# Side-chain replacements in a nanobody against a carrier domain

The target is a carrier domain-containing protein from Hyphomicrobiales.

Target sequence: MTIETRRIVVDALQKAMGTFDNSELSARLNDPAGNVALSELGLDSLTGIEWCMEIETATGLELDPAVLGRLDTLSAFVAHVAGRIEAK

Starting nanobody, numbered sequentially rather than by an antibody scheme: QVQLVESGGGLVQAGGSLRLSCAASGSSISLYNIGWYRQAPGKQRDFLAVINGGGRALYADSVKGRFTISRDNAKNTAYLQMNSLKVEDTAVYYCAALRENEFAFAYWGQGTQVTVSS

This is the structural model for those sequences.
Amino acid sequence: MTIETRRIVVDALQKAMGTFDNSELSARLNDPAGNVALSELGLDSLTGIEWCMEIETATGLELDPAVLGRLDTLSAFVAHVAGRIEAK
Amino acid sequence: QVQLVESGGGLVQAGGSLRLSCAASGSSISLYNIGWYRQAPGKQRDFLAVINGGGRALYADSVKGRFTISRDNAKNTAYLQMNSLKVEDTAVYYCAALRENEFAFAYWGQGTQVTVSS
Repeated sequence: MTIETRRIVVDALQKAMGTFDNSELSARLNDPAGNVALSELGLDSLTGIEWCMEIETATGLELDPAVLGRLDTLSAFVAHVAGRIEAK
Repeated sequence: QVQLVESGGGLVQAGGSLRLSCAASGSSISLYNIGWYRQAPGKQRDFLAVINGGGRALYADSVKGRFTISRDNAKNTAYLQMNSLKVEDTAVYYCAALRENEFAFAYWGQGTQVTVSS
């Protein structure tokens, strides 16, 4: 997992959902080592699709939003995206 | 469980329009977000659009401005209006249903062929 990939993923999240009111969550999102559960993000099916679309715009990847239902943490999702970048 | 049947596909010249329908049975589409996808031979399935129960829609960049998704919950039907069609829009078009708290489309129609000729 790279710091660049995490930055891309978090920037895409903010485009899809806007800024978070919770200052503690925001700090963990912006910390390269921050531990964030995906369940803390308040995602629904539409915002999950939008998040993946923003990542696709930034990376040129094709992402299946279904992966968000199978992963527990932001770091796991960042690793998934990083793996997809390397497989291109 | 919801069953979906697409209709409205066919042969159309470039620059033309088609309206696809996604008729649901077995359950109300009001319980679902409805999406449209397409797949050309030898290619991966492409996301096109999704609409939630409240009418908010998202579009892939490749079709934004040309395609419009809509729903009529009273008729248990969703629609994809496709304008300014191009040869590269040729594909099998699928509708799909997704519960609001899920990320995987679980219910799919059998597809309708759209062929755009130059």

All structures and binding outcomes here are computed predictions, not measurements.

## The loops facing target residues D44 to E50

Trial 1. True or false: relative to the starting design, our first baseline, V50T/R56Y would favor binding?

Prediction: False; it would strongly disfavor binding. In the baseline, CDR2 residues V50 and R56 both rest against target L46, and R56 forms a salt bridge with target E50. The variant cannot be placed reliably on the target. Losing the positive charge could be responsible, as could putting a hydroxyl beside a leucine.

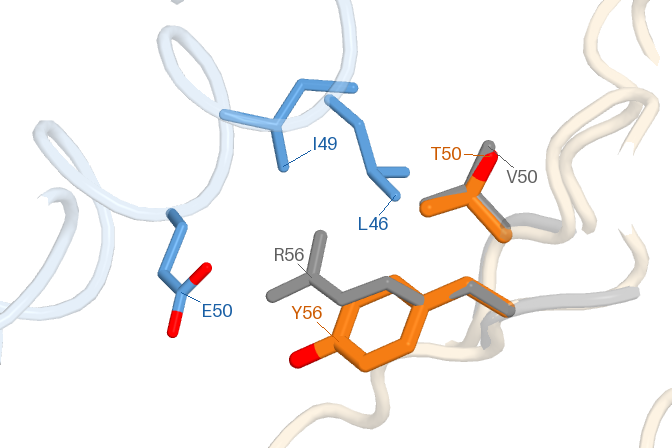
V50T/R56Y laid onto the baseline pose, with old side chains gray, new ones orange, and target L46, I49 and E50 blue. Dashes in these pictures mark polar contacts in a single prediction; the discussion ignores those that don't recur across predictions.

Trial 2. Would V50A/E100D help or hurt the interaction?

Prediction: Neither, really. The smaller A50 still meets target L46. In CDR3, E100 hydrogen-bonds through backbone atoms with target S45 but lies near the like charge of target D44, whereas D100 only grazes S45. Lost bonds and relieved repulsion may cancel out. The baseline stays.

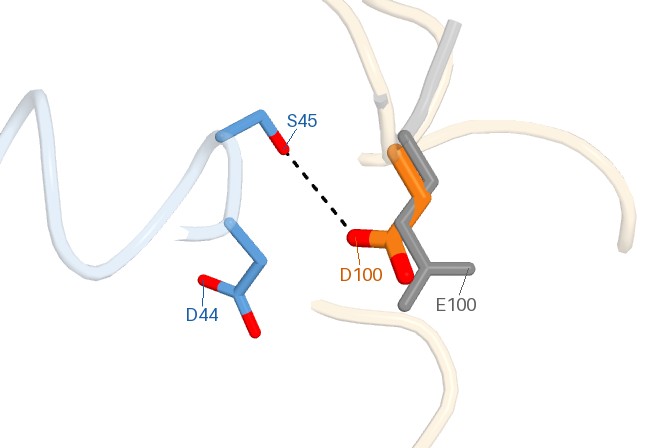
E100D beside target D44 and S45.

Trial 3. What binding outcome is expected from E102T/F105Y?

Prediction: Likely much impaired relative to the baseline. Of these CDR3 residues, E102 hardly reaches target S45, while F105 lies against target I49. No dependable pose emerges for the variant. A tyrosine hydroxyl may suit that hydrophobic contact poorly, though the two replacements cannot be judged separately.

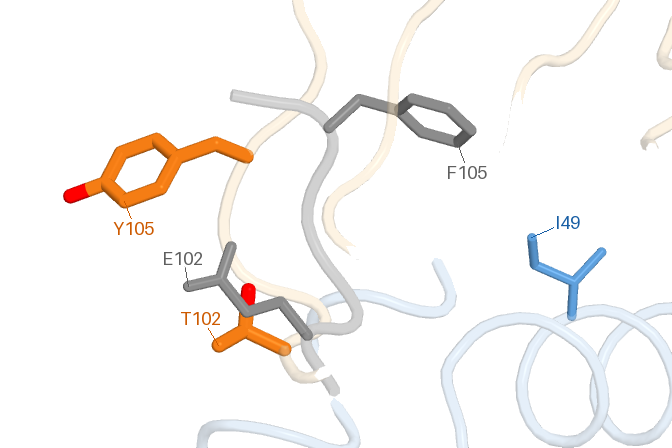
E102T/F105Y with target I49.

Trial 4. Which direction does binding move with N33Q/L58Y?

Prediction: Sharply downward. N33 in CDR1 hydrogen-bonds to target S45, and L58 in CDR2 sits against target L46, I49 and E50. With both enlarged, the binding arrangement becomes uncertain. The longer amide might overshoot its partner, or the aromatic ring might crowd the target helix.

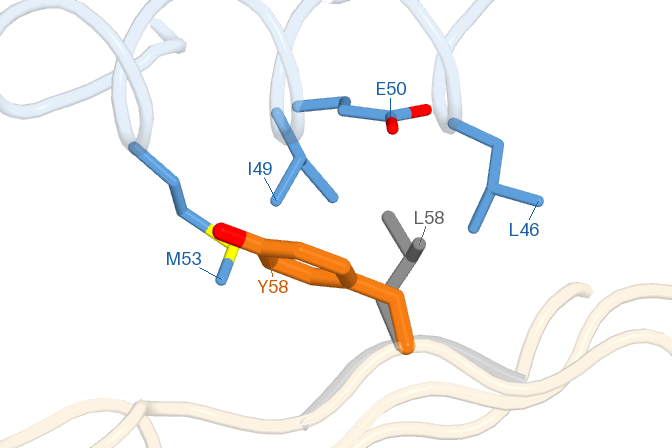
L58Y laid onto the baseline pose, with target L46, I49, E50 and M53.

## CDR2 near target L46

Trial 5. Does N52D weaken or strengthen binding?

Prediction: It strengthens binding, and this variant becomes the baseline. Binder residue 52 touches target L46 as either amide or acid, so the differences lie nearby: binder R56 moves its salt bridge from target E50 to target D44, and binder N33 gains contact with L46. Adding an acid near an acidic surface can be costly, but here the aspartate may help orient the neighboring arginine.

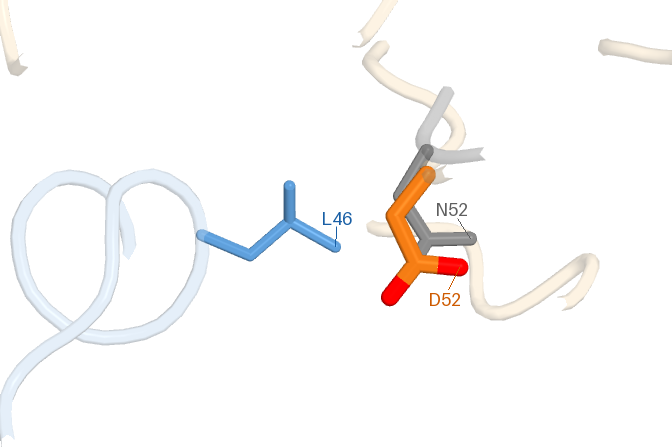
N52D beside target L46.

Trial 6. How does A57T alter the way the binder recognizes the target?

Prediction: Recognition is essentially unchanged. Neither alanine nor threonine at this CDR2 position keeps a consistent contact with the target, which probably explains why the extra bulk is tolerated. The baseline keeps A57.

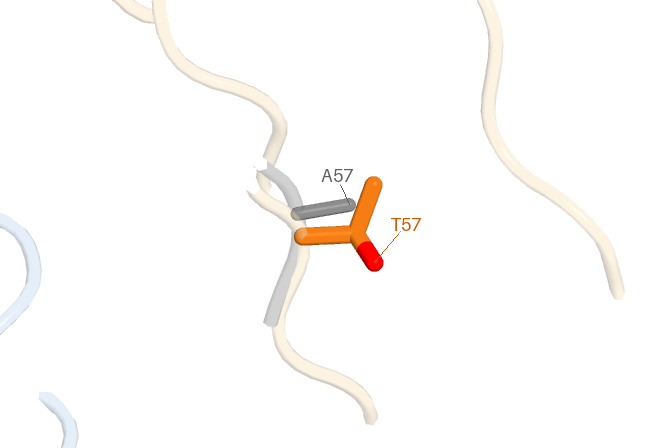
A57T, with no target residue close enough to draw.

## CDR3 and the edges of the interface

Trial 7. True or false: relative to the baseline, E100Q would favor binding?

Prediction: False; binding would be about the same. Glutamine removes the like-charge pairing with target D44 and preserves the backbone hydrogen bonds with target S45. This suggests that the repulsion costs little, perhaps because water screens it. E100 stays.

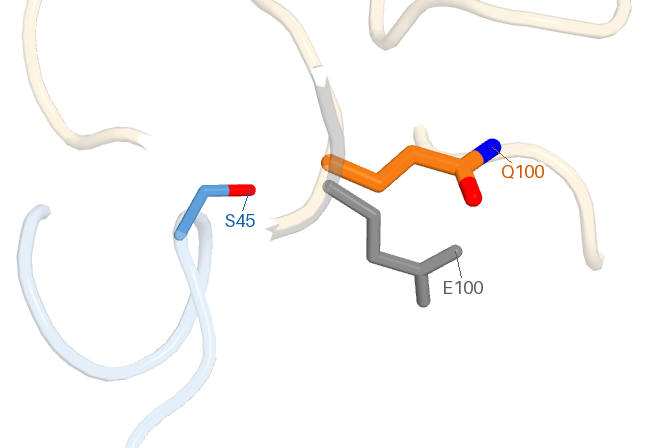
E100Q beside target S45.

Trial 8. Would A57T/A104E help or hurt the interaction?

Prediction: Help, and both replacements enter the baseline. In CDR3, A104 only brushes target A66, while the longer E104 settles against it. T57 makes a marginal approach to target L46, and binder E100 loses its backbone-to-backbone hydrogen bond with target S45. Since A57T alone makes little difference, the added reach of E104 is the likelier source of the gain.

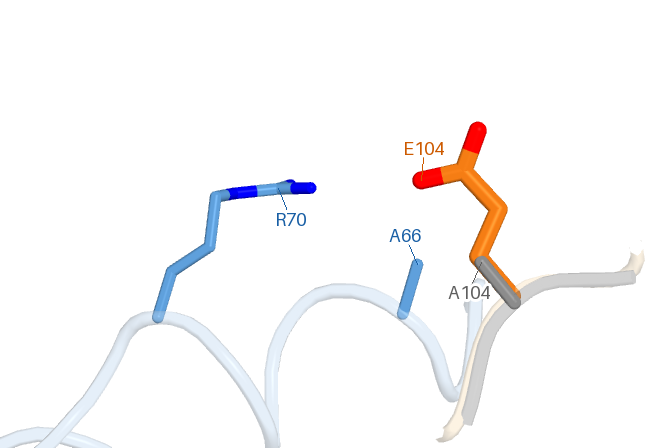
A104E with target A66 and R70.

Trial 9. What binding outcome is expected from Y59Q?

Prediction: Likely comparable to the baseline. Both side chains at this CDR2 position merely skim target M53, so the ring seems to contribute little. Binder E100 recovers backbone hydrogen bonding with target S45, without evident benefit. The replacement is not carried forward.

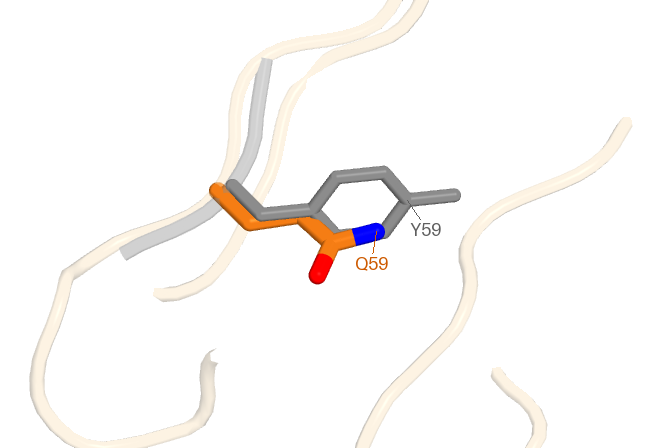
Y59Q, with no target residue near enough to show.

## Binder position 58 and CDR3

Trial 10. Which direction does binding move with L58V/N101F?

Prediction: Upward, and the pair joins the baseline. L58 contacts target I49, E50 and M53; the shorter V58 keeps the latter two and trades I49 for L46, while binder V50 picks up I49. In CDR3, N101 has no lasting contact, but F101 lies against target D44. Binder E100 regains its backbone-to-backbone bond with target S45 and again approaches D44. A better fit against the helix, the new ring contact, or both could explain the gain.

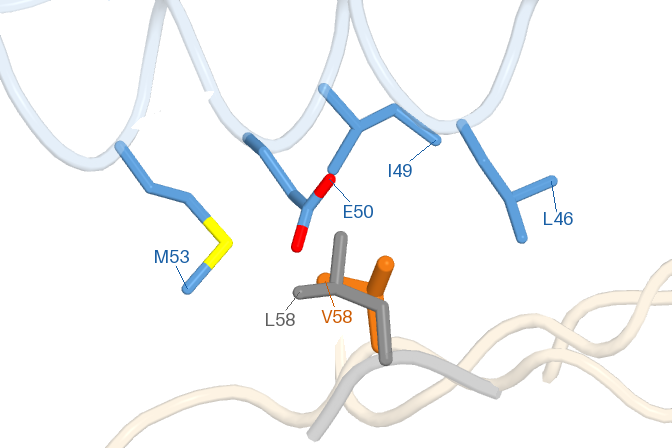
L58V with target L46, I49, E50 and M53.

Trial 11. Does V58Y/R99L weaken or strengthen binding?

Prediction: It weakens binding greatly. V58 fits against target L46, E50 and M53, whereas R99 in CDR3 scarcely meets target S45. The variant has no convincing bound pose. As in trial 4, tyrosine may be too large for position 58, but each time a second replacement clouds the interpretation.

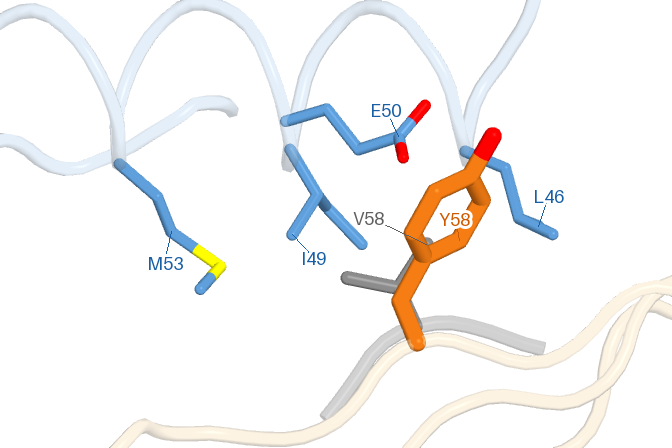
V58Y laid onto the baseline pose, with target L46, I49, E50 and M53.

Trial 12. How does V58K/F103W alter recognition of the target?

Prediction: Recognition worsens severely. F103 in CDR3 nestles among target L43, D44, S45, G48 and L68, and its backbone hydrogen-bonds to that of target A66. The variant's contacts cannot be assigned with confidence. Tryptophan may overfill this niche, or lysine may bring an unwelcome charge to the spot where V58 meets target L46 and M53.

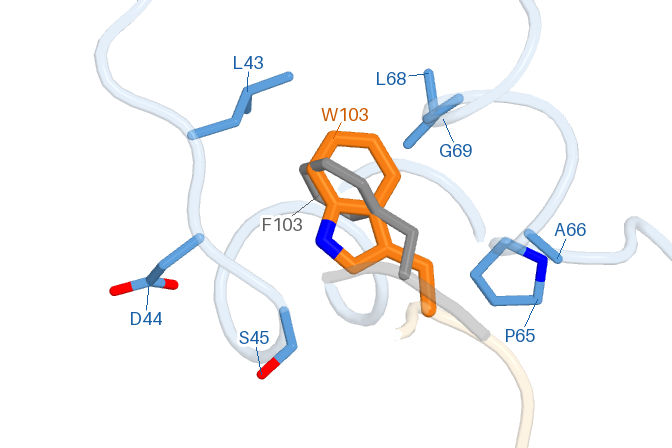
F103W with target L43, D44, S45, P65, A66, L68 and G69.

## Around target D44, S45 and L46

Trial 13. True or false: relative to the baseline, L98R would favor binding?

Prediction: False; it would heavily disfavor binding. L98 in CDR3 presses against target S45, and this replacement alone leaves the complex without a reliable pose. A long, charged side chain probably lacks room or a suitable partner here, even though the target carries acids nearby.

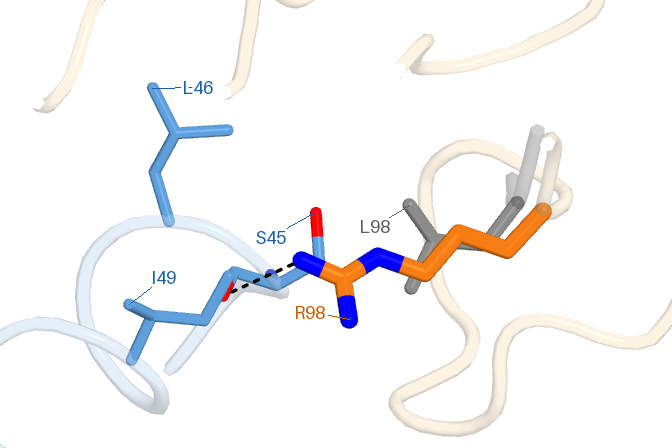
L98R with target S45, L46 and I49.

Trial 14. Would N33I/F101Y help or hurt the interaction?

Prediction: Hurt, by a wide margin. I33 touches target S45 but lacks the asparagine's hydrogen bond to it and its contact with target L46. Y101 stays against target D44, and both it and binder E102 gain backbone hydrogen bonds with S45. Meanwhile, binder D52 leaves L46, and binder E100 and F103 lose their backbone-to-backbone bonds with target S45 and A66, respectively. Removing the polar partner of S45 is a plausible cause, though F101Y may contribute.

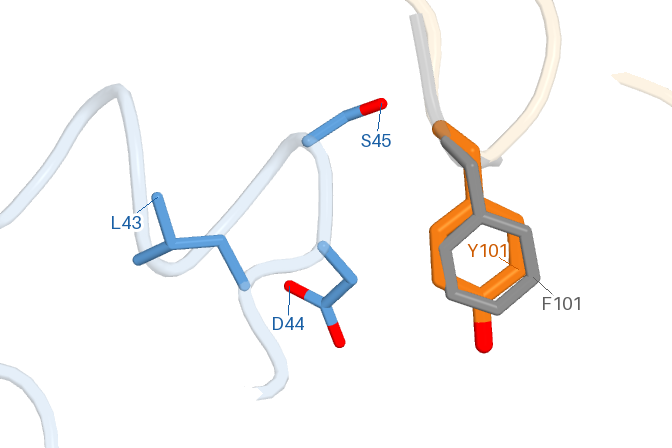
F101Y with target L43, D44 and S45.

Trial 15. What binding outcome is expected from R56Y?

Prediction: Likely far poorer than the baseline. R56 forms a salt bridge with target D44 and leans on target L46; with tyrosine, no trustworthy pose is found. A ring offers nonpolar surface but no positive charge, which points to the salt bridge as important. The same loss could account for trial 1.

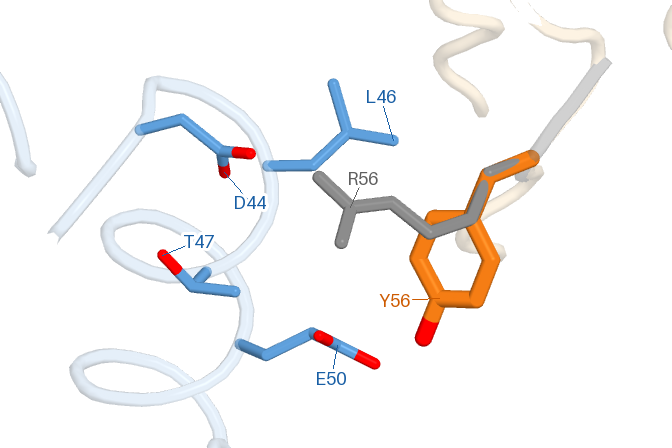
R56Y laid onto the baseline pose, with target D44, L46, T47 and E50.

Trial 16. Which direction does binding move with R56L?

Prediction: Steeply downward. Leucine could in principle keep the hydrophobic contact with target L46, but it cannot pair with target D44, and again the binder has no well-defined placement. Neither an aromatic nor an aliphatic side chain stands in for arginine, suggesting that its charge and reach matter.

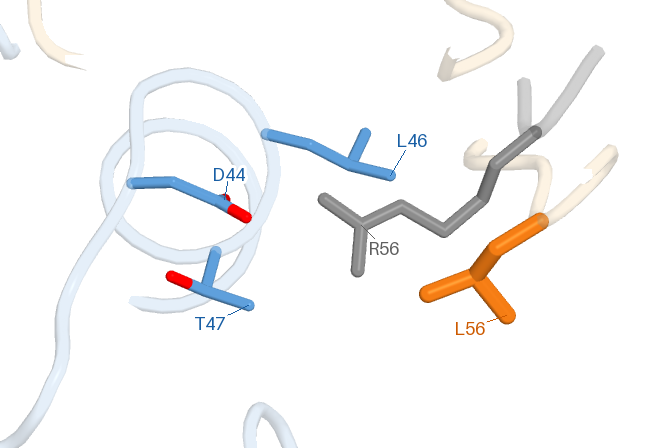
R56L with target D44, L46 and T47.

## The whole interface

The best design is the baseline from trial 10, carrying N52D/A57T/L58V/N101F/A104E. It is predicted to bind far better than the starting nanobody, and its interface is modelled with confidence.

Final sequence: QVQLVESGGGLVQAGGSLRLSCAASGSSISLYNIGWYRQAPGKQRDFLAVIDGGGRTVYADSVKGRFTISRDNAKNTAYLQMNSLKVEDTAVYYCAALREFEFEFAYWGQGTQVTVSS

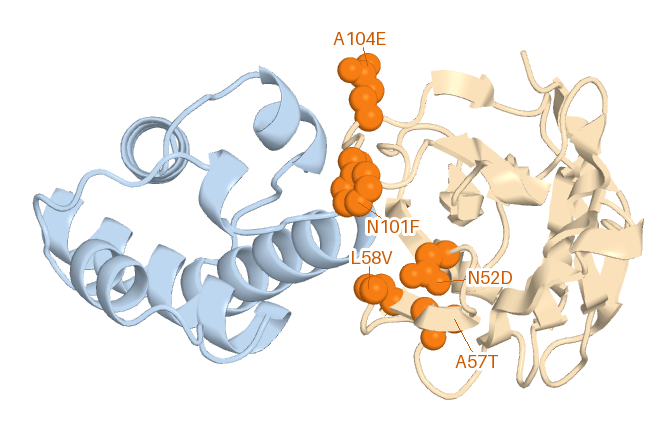
The final complex, with the target pale blue, the binder pale orange, and side chains that differ from the start as orange spheres.

What does this target want from a binder?

Around target D44, S45 and L46, the predictions favor carefully placed polar groups: binder R56 for the salt bridge, N33 for the hydrogen bond to the serine, and aspartate over asparagine at 52. They also favor a design with glutamate at 104, which in the final model touches target A66 and forms a salt bridge with target R70.

Elsewhere the favored side chains are mostly hydrophobic. Binder V50, V58, F105 and framework F47 together cover target L46, I49 and M53. Binder L98 meets target S45, F101 rests on target D44, and F103 fills the niche bordered by target L43, G48 and L68. Binder positions 57, 59 and 100 appear more forgiving.

The predictions argue most directly against trading R56 for an uncharged residue or putting arginine at 98. Less certainly, because they appear only in paired replacements, they disfavor tyrosine or lysine at 58, glutamine or isoleucine at 33, and larger or more polar rings at 101, 103 and 105.